# Tuning a minibinder against a DUF5640 domain-containing protein

The target is a DUF5640 domain-containing protein from Pseudomonadota.

Target sequence: MQERLERDAPLPTEMQGHWVDVDDPSTGLVVSGGEVTYSGQGVDYDYKLIGQADGAVTVSLKVNDESKDDTFQRSNITELVITPDGELHAYNVKFASQFARVSR

Starting minibinder: SRELKLRVLRFLIRKLKANMGEHVGYMNDIVERLKQIPPGSEEARRLRADLAQAKRELAKMKRMLARLKRAYEEVAQ

Backbone model:
């Protein structure tokens, strides 16, 4: 079951903070409340779907305007998954990366 | 727990494989379009660059998948 929340609602607590790409430490991901910033660029989404899959917490970032959905999914991170062990994975239709929390 | 770790890793592997499949589909679409346009055209030049970048992203996904599979085998052992 997925829960629909507006952009200003926070992403799951486990996802909050500063993250770096395990394959490229110069590439960062920042989650602050409902805001997601990838490589210094904010993801301009309208609402999110929060759920679970086999113990992982999932977030899908969505736009209201269906006509912009393809460009949105190709230009932005659109899905985040965090494991119980605190490993964050992020995706779009062209991209997948694993992130590690910075403060460790 | 060990069982939870295995379930999560199976999910992550399955999800990554699905994303890689979509990515390969995107790459195949580029290859097919390139067959239909003049090879010296501006569009062909742009598409070849897009394909080169897509190949680099696929290589990254393959490394990520290998890491997940190794983690799975370590936990399952």
């Amino acid at each position: 079951m997925q829960e629909r929340l507006e952009r200003d609602a926070p992403l799951p607590t486990e996802m909050q903070g500063h993250w770096v790409d395990v394959d490229d430490p110069s590439t960062g991901l920042v989650v602050s409340g409902g805001e997601v910033t990838y490589s210094g660029q904010g993801v301009d989404y309208d609402y999110k779907l929060i759920g679970q899959a086999d113990g992982a917490v999932t977030v899908s970032l969505k736009v209201n305007d269906e006509s912009k959905d393809d460009t949105f999914q190709r230009s932005n991170i659109t899905e985040l998954v965090i494991t119980p062990d605190g490993e964050l994975h992020a995706y779009n239709v062209k991209f997948a990366s694993q992130f590690a929390r910075v403060s460790r | 727990s060990r069982e939870l770790k295995l379930r999560v890793l199976r999910f992550l592997i399955r999800k990554l494989k699905a994303n890689m499949g979509e990515h390969v589909g995107y790459m195949n679409d580029i290859v097919e379009r390139l067959k239909q346009i003049p090879p010296g055209s501006e569009e062909a030049r742009r598409l070849r660059a897009d394909l080169a970048q897509a190949k680099r992203e696929l290589a990254k996904m393959k490394r990520m998948l290998a890491r997940l599979k190794r983690a799975y085998e370590e936990v399952a052992q």

Every structure and outcome here reflects a computational prediction of the interface, not a laboratory measurement.

## 1. L12P

The binder's L12 sits in helix 1 and rests against H89, on one of the target's strands. What happens when it becomes proline?

Result: The mutant is a much poorer predicted binder than the starting design, which remains the parent, the best design so far and the base for further substitutions. No reliable bound arrangement emerges. Proline lacks the backbone NH that helical hydrogen bonding needs, so it probably distorts helix 1.

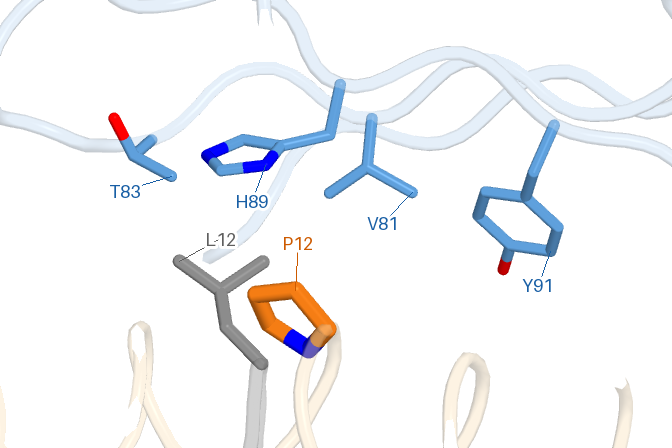
L12P near target V81, T83, H89 and Y91, with the old side chain in gray, the new one in orange and target residues in blue. Throughout, dashed lines are the polar contacts of just the one model drawn; the description keeps to bonds found in a majority of the models.

## 2. L16E

One turn along helix 1, L16 only grazes the target's A96. How does glutamate fare here?

Result: L16E is a poorer predicted binder than the parent. The glutamate brushes target Y91 and A96. Elsewhere, binder M61 meets target K94, while binder K60 loses its hydrogen bond to target S97. Placing a charge beside largely nonpolar side chains may be the cost.

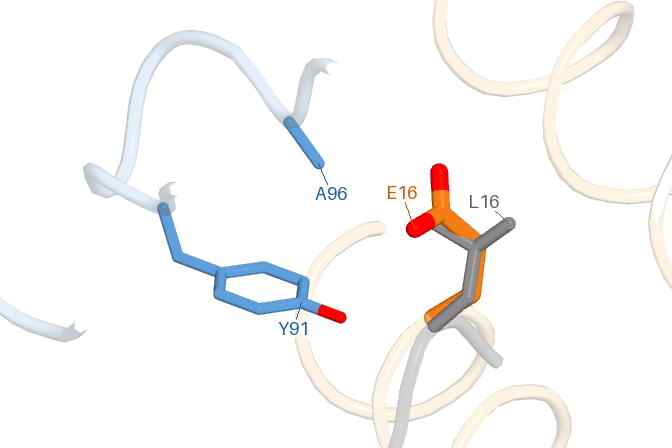
L16E beside target Y91 and A96.

## 3. K60V

In helix 2, K60 forms a salt bridge with target D21 and lies against target S97, hydrogen bonding to it. What does valine do in its place?

Result: Predicted binding is far poorer, and the binder cannot be placed with confidence. Short, uncharged valine can make neither polar interaction, which likely explains the loss.

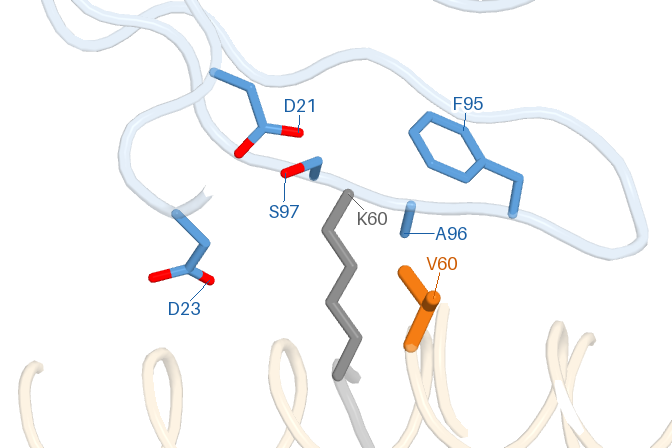
K60V with target D21, D23, F95, A96 and S97.

## 4. F11L

The ring of F11, in helix 1, covers a target patch formed by A53, D54, A56 and V81. How does leucine, another hydrophobic residue, compare?

Result: Leucine makes a poorer predicted binder. It holds on to target A53 alone, suggesting that the patch needs the breadth of the ring as well as its nonpolar character.

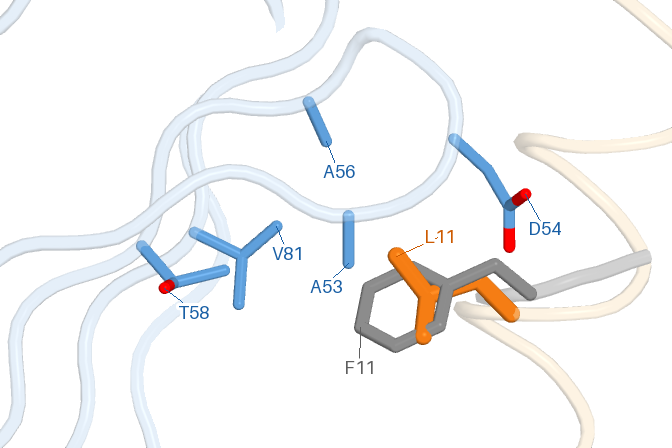
F11L against target A53, D54, A56, T58 and V81.

## 5. V8E

V8 in helix 1 leans on the target's T83 and P84. What follows from changing it to glutamate?

Result: Predicted binding is about the same, so the parent stays. E8 keeps the contact with target P84 but not T83. Binder K5 gains a salt bridge to target D85 and binder K60 touches target D23, so gains and losses may cancel.

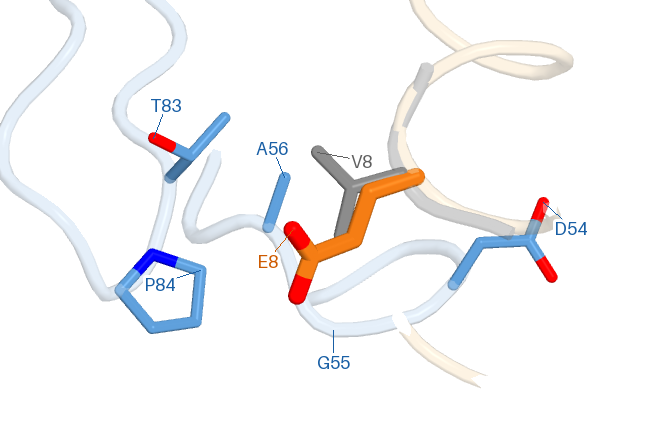
V8E among target D54, G55, A56, T83 and P84.

## 6. R67K

R67 in helix 2 makes a salt bridge with target D23 and a hydrogen bond with target Q98. How does lysine, with the same charge, perform?

Result: This is a much poorer predicted binder, with no dependable placement on the target. Positive charge alone seems insufficient. Arginine's longer reach and flat group of hydrogen bond donors probably let it engage both partners together.

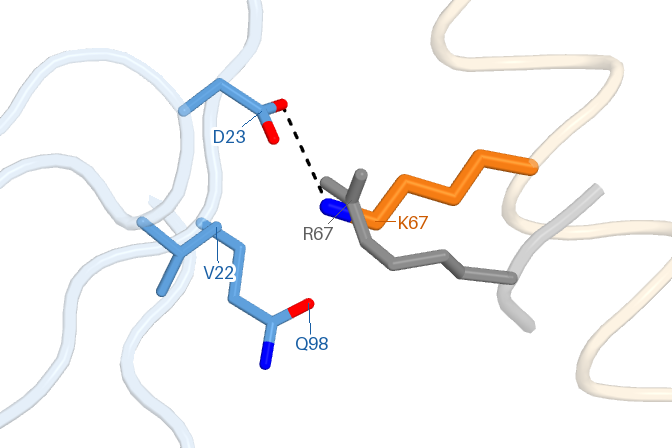
R67K near target V22, D23 and Q98.

## 7. N19D

N19 in helix 1 sits against target Y91 and hydrogen bonds to the backbone of target N92. What if it becomes the similarly shaped aspartate?

Result: The mutant falls far below the parent in predicted binding, and no convincing complex forms. Asparagine's amide can donate a hydrogen bond to a backbone carbonyl. Aspartate cannot, and it probably leaves an unpaired charge in the interface.

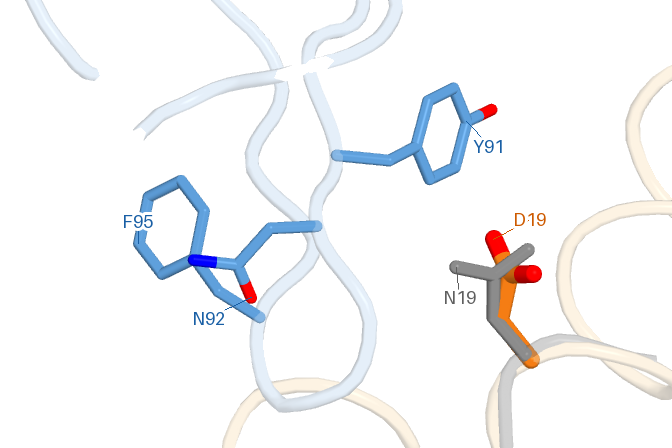
N19D laid onto the parent's pose, with target Y91, N92 and F95.

## 8. F11M

The parent's F11 spans target A53, D54, A56 and V81. What does flexible methionine make of this helix 1 site?

Result: F11M is a poorer predicted binder. Methionine contacts only target V81. Binder V8 shifts from target T83 and P84 to D54 and A56, and binder K15 loses its salt bridge to target E79, although binder K5 gains one to target D85. Like leucine, methionine appears unable to cover the patch as the ring does.

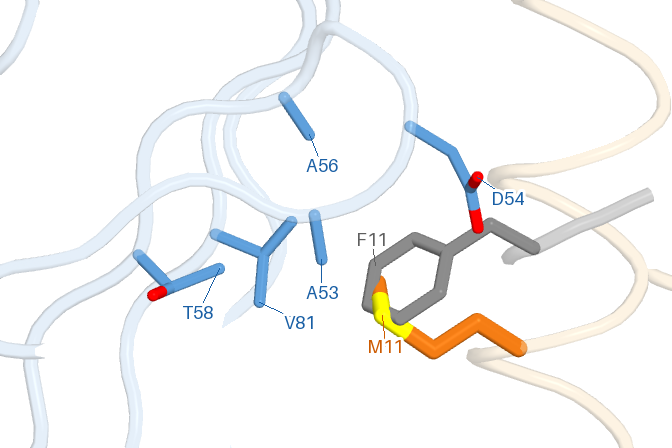
F11M against target A53, D54, A56, T58 and V81.

## 9. E22A

E22 in helix 1 makes only glancing contact with target V93. What comes of trimming it to alanine?

Result: The mutant is a better predicted binder and becomes the parent. A22 has no consistent contact with the target, so contacts do not explain the gain. Alanine may steady the helix, or it may help to shed a negative charge near an acidic target.

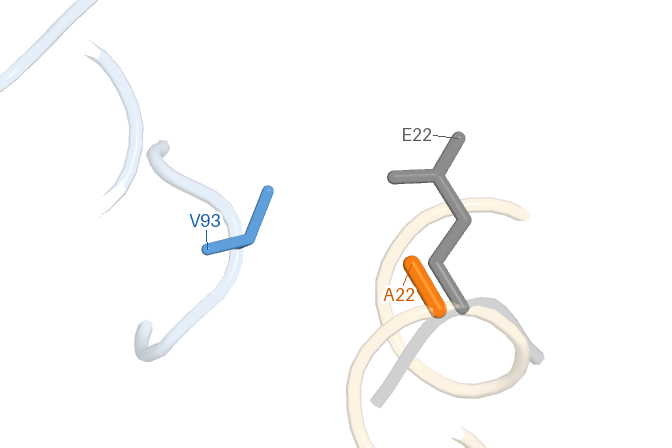
E22A beside target V93.

## 10. K60H

In the E22A parent, K60 of helix 2 still pairs with target D21 and hydrogen bonds to target S97. How does histidine behave here?

Result: Histidine gives a far poorer predicted binder. It trades those partners for contact with target F95 and a hydrogen bond to the backbone of target A96. Helix 1 changes too: binder L4, K5 and L12 pick up target G55, D85 and V81, respectively, while binder V8 and F11 lose target P84 and A56, and binder K15 loses its salt bridge to target E79. Together with K60V, this suggests that reaching D21 takes a long, positive side chain.

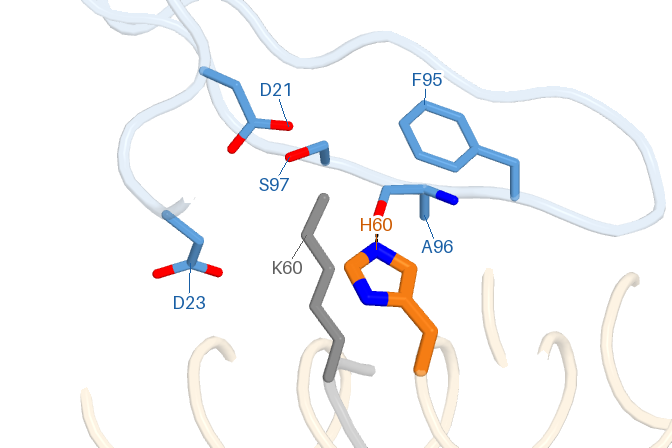
K60H with target D21, D23, F95, A96 and S97.

## 11. N19S

In this parent, N19 of helix 1 touches target Y91 and hydrogen bonds to the target backbone at N92 and F95. What is the effect of serine, a smaller polar residue?

Result: N19S is a poorer predicted binder. Serine only skims target Y91, N92, F95 and A96, though binder R67 gains a hydrogen bond to target Q98. Serine is probably too short for the backbone bonds, so both substitutions here point to a need for a donor with asparagine's reach.

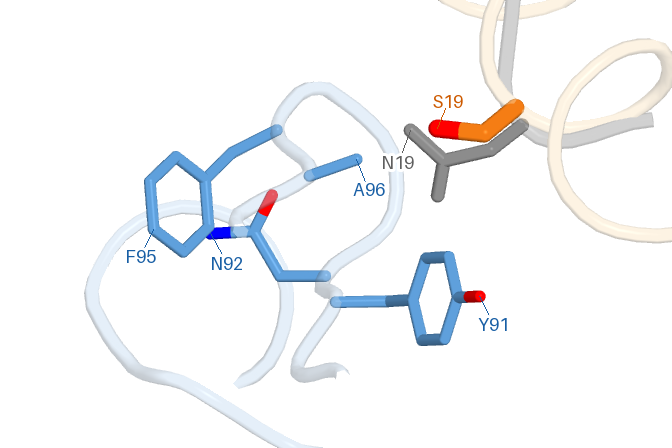
N19S near target Y91, N92, F95 and A96.

## 12. F11L

With E22A in place, F11 in helix 1 contacts target T58 as well as A53, D54, A56 and V81. How does leucine do in this background?

Result: Once again it is a poorer predicted binder, with L11 reaching only target A53. Binder K15 swaps target Y91 for V81, binder V8 loses target G55, and binder K60 adds a hydrogen bond to the target's A96 backbone. The repeat supports the idea that this patch prefers a broad ring.

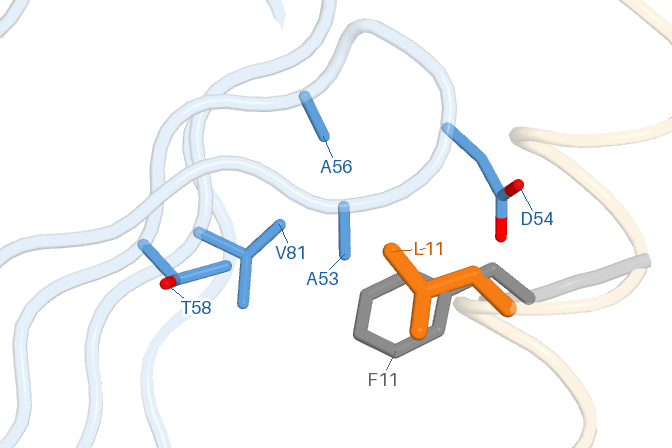
F11L with target A53, D54, A56, T58 and V81.

## 13. L68S

L68 in helix 2 makes only light contact with target H89 in the parent. What does a change to serine bring?

Result: The two are comparable predicted binders, and the parent is kept. S68 is just as marginal against H89. Binder L12 and M64 gain contacts with target T83 and Q98, respectively, and binder R67 hydrogen bonds to Q98. The leucine seems to contribute little.

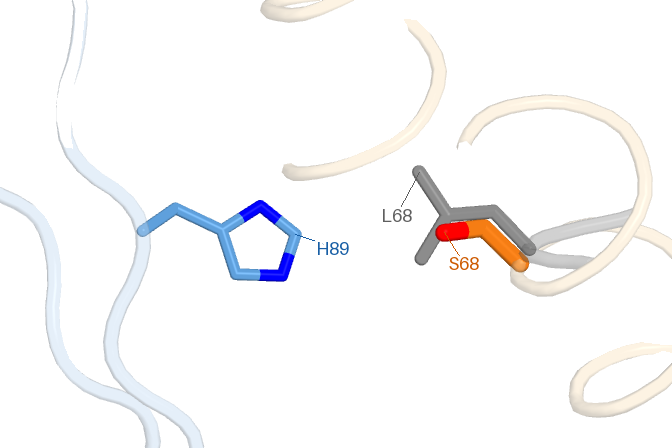
L68S beside target H89.

## 14. K5E

Early in helix 1, K5 lies just within reach of D85 on a target loop. What happens when glutamate reverses its charge?

Result: The reversal yields a poorer predicted binder. E5 puts a negative charge close to the target's negative D85, making repulsion the likely cause.

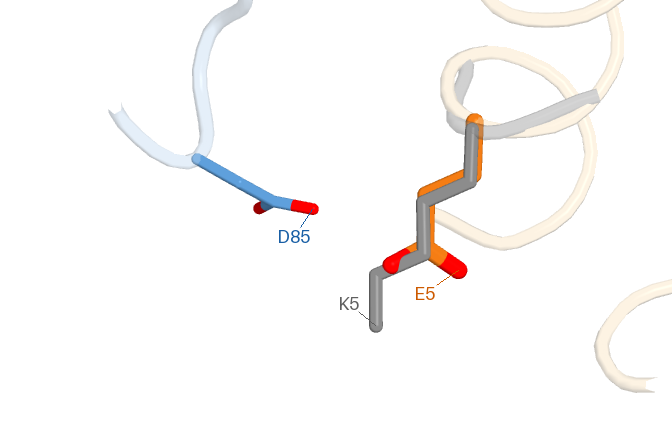
K5E beside target D85.

## 15. D50E

D50 in helix 2 has no lasting contact with the target. What does glutamate, one carbon longer, do here?

Result: D50E is a better predicted binder, and the substitution joins E22A in the parent. E50 forms a salt bridge with K94 on a target loop. The added length probably brings the same charge within pairing distance.

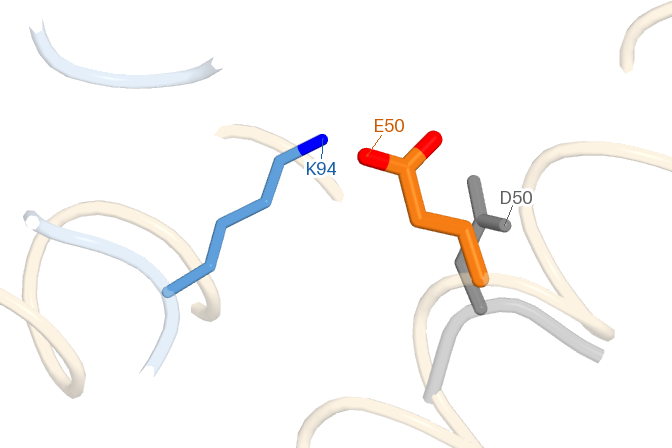
D50E with target K94.

## 16. L12Y

L12 in helix 1 still rests on target H89. How does the site respond to tyrosine?

Result: Predicted binding is much poorer, with no trustworthy bound structure to inspect. Tyrosine is far more compatible with a helix than proline, so the likely trouble here is a bulky ring in a space suited to leucine.

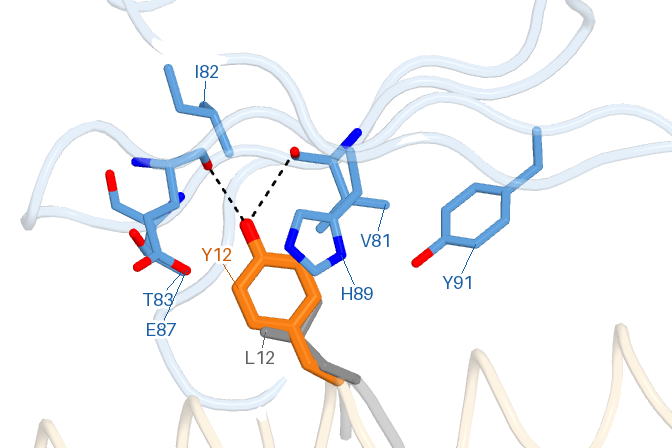
L12Y among target V81, I82, T83, E87, H89 and Y91.

## 17. D29H

D29 in helix 1 forms a salt bridge with target R74. What happens with histidine in its place?

Result: The mutant is a much better predicted binder and becomes the parent. H29 gives up the salt bridge and lies against target F72, which binder Y26 now contacts too. Binder H23 loses its hydrogen bond to the target's K94 backbone. The new cluster of rings plausibly outweighs the lost polar interactions.

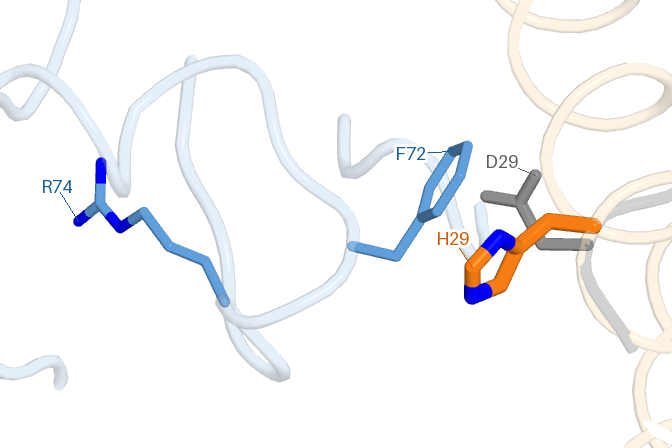
D29H with target F72 and R74.

## The final design

The best design is E22A+D29H+D50E, a much better predicted binder than the start, with a confidently modelled interface.

Final sequence: SRELKLRVLRFLIRKLKANMGAHVGYMNHIVERLKQIPPGSEEARRLRAELAQAKRELAKMKRMLARLKRAYEEVAQ

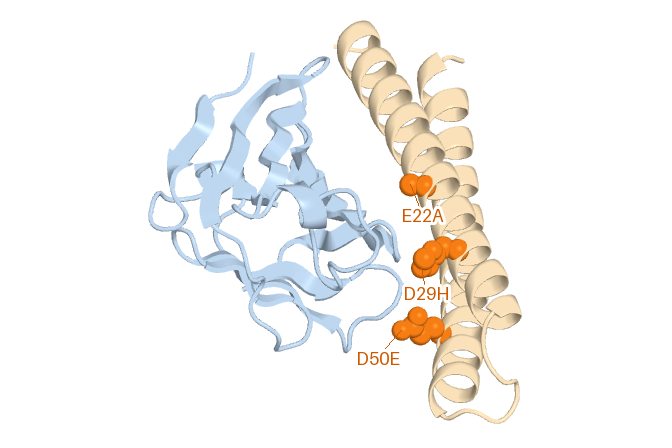
The whole final complex, with the target in pale blue, the binder in pale orange and the side chains of E22A+D29H+D50E as orange spheres.

## What this target wants from a binder

On helix 1, the predictions favor nonpolar side chains of particular shapes: a broad ring at binder position 11 over target A53, D54, A56, T58 and V81, and leucine at 12 against target H89. They also favor asparagine at 19 for hydrogen bonds to the target backbone, a small alanine at 22, and histidine at 29, which joins binder Y26 against target F72.

On helix 2, they favor complementary charges with enough reach: binder K60 for target D21, binder R67 for target D23, and binder E50 for target K94. Binder positions 8 and 68 look more forgiving, though each was tested with just one substitution.

The predictions argue against proline or tyrosine at binder position 12, acidic residues at 5, 16 or 19, and valine or histidine at 60. Even mild-looking swaps such as F11L, F11M, N19S and R67K lower predicted binding, so at the main contacts, length and shape appear to matter alongside chemical class.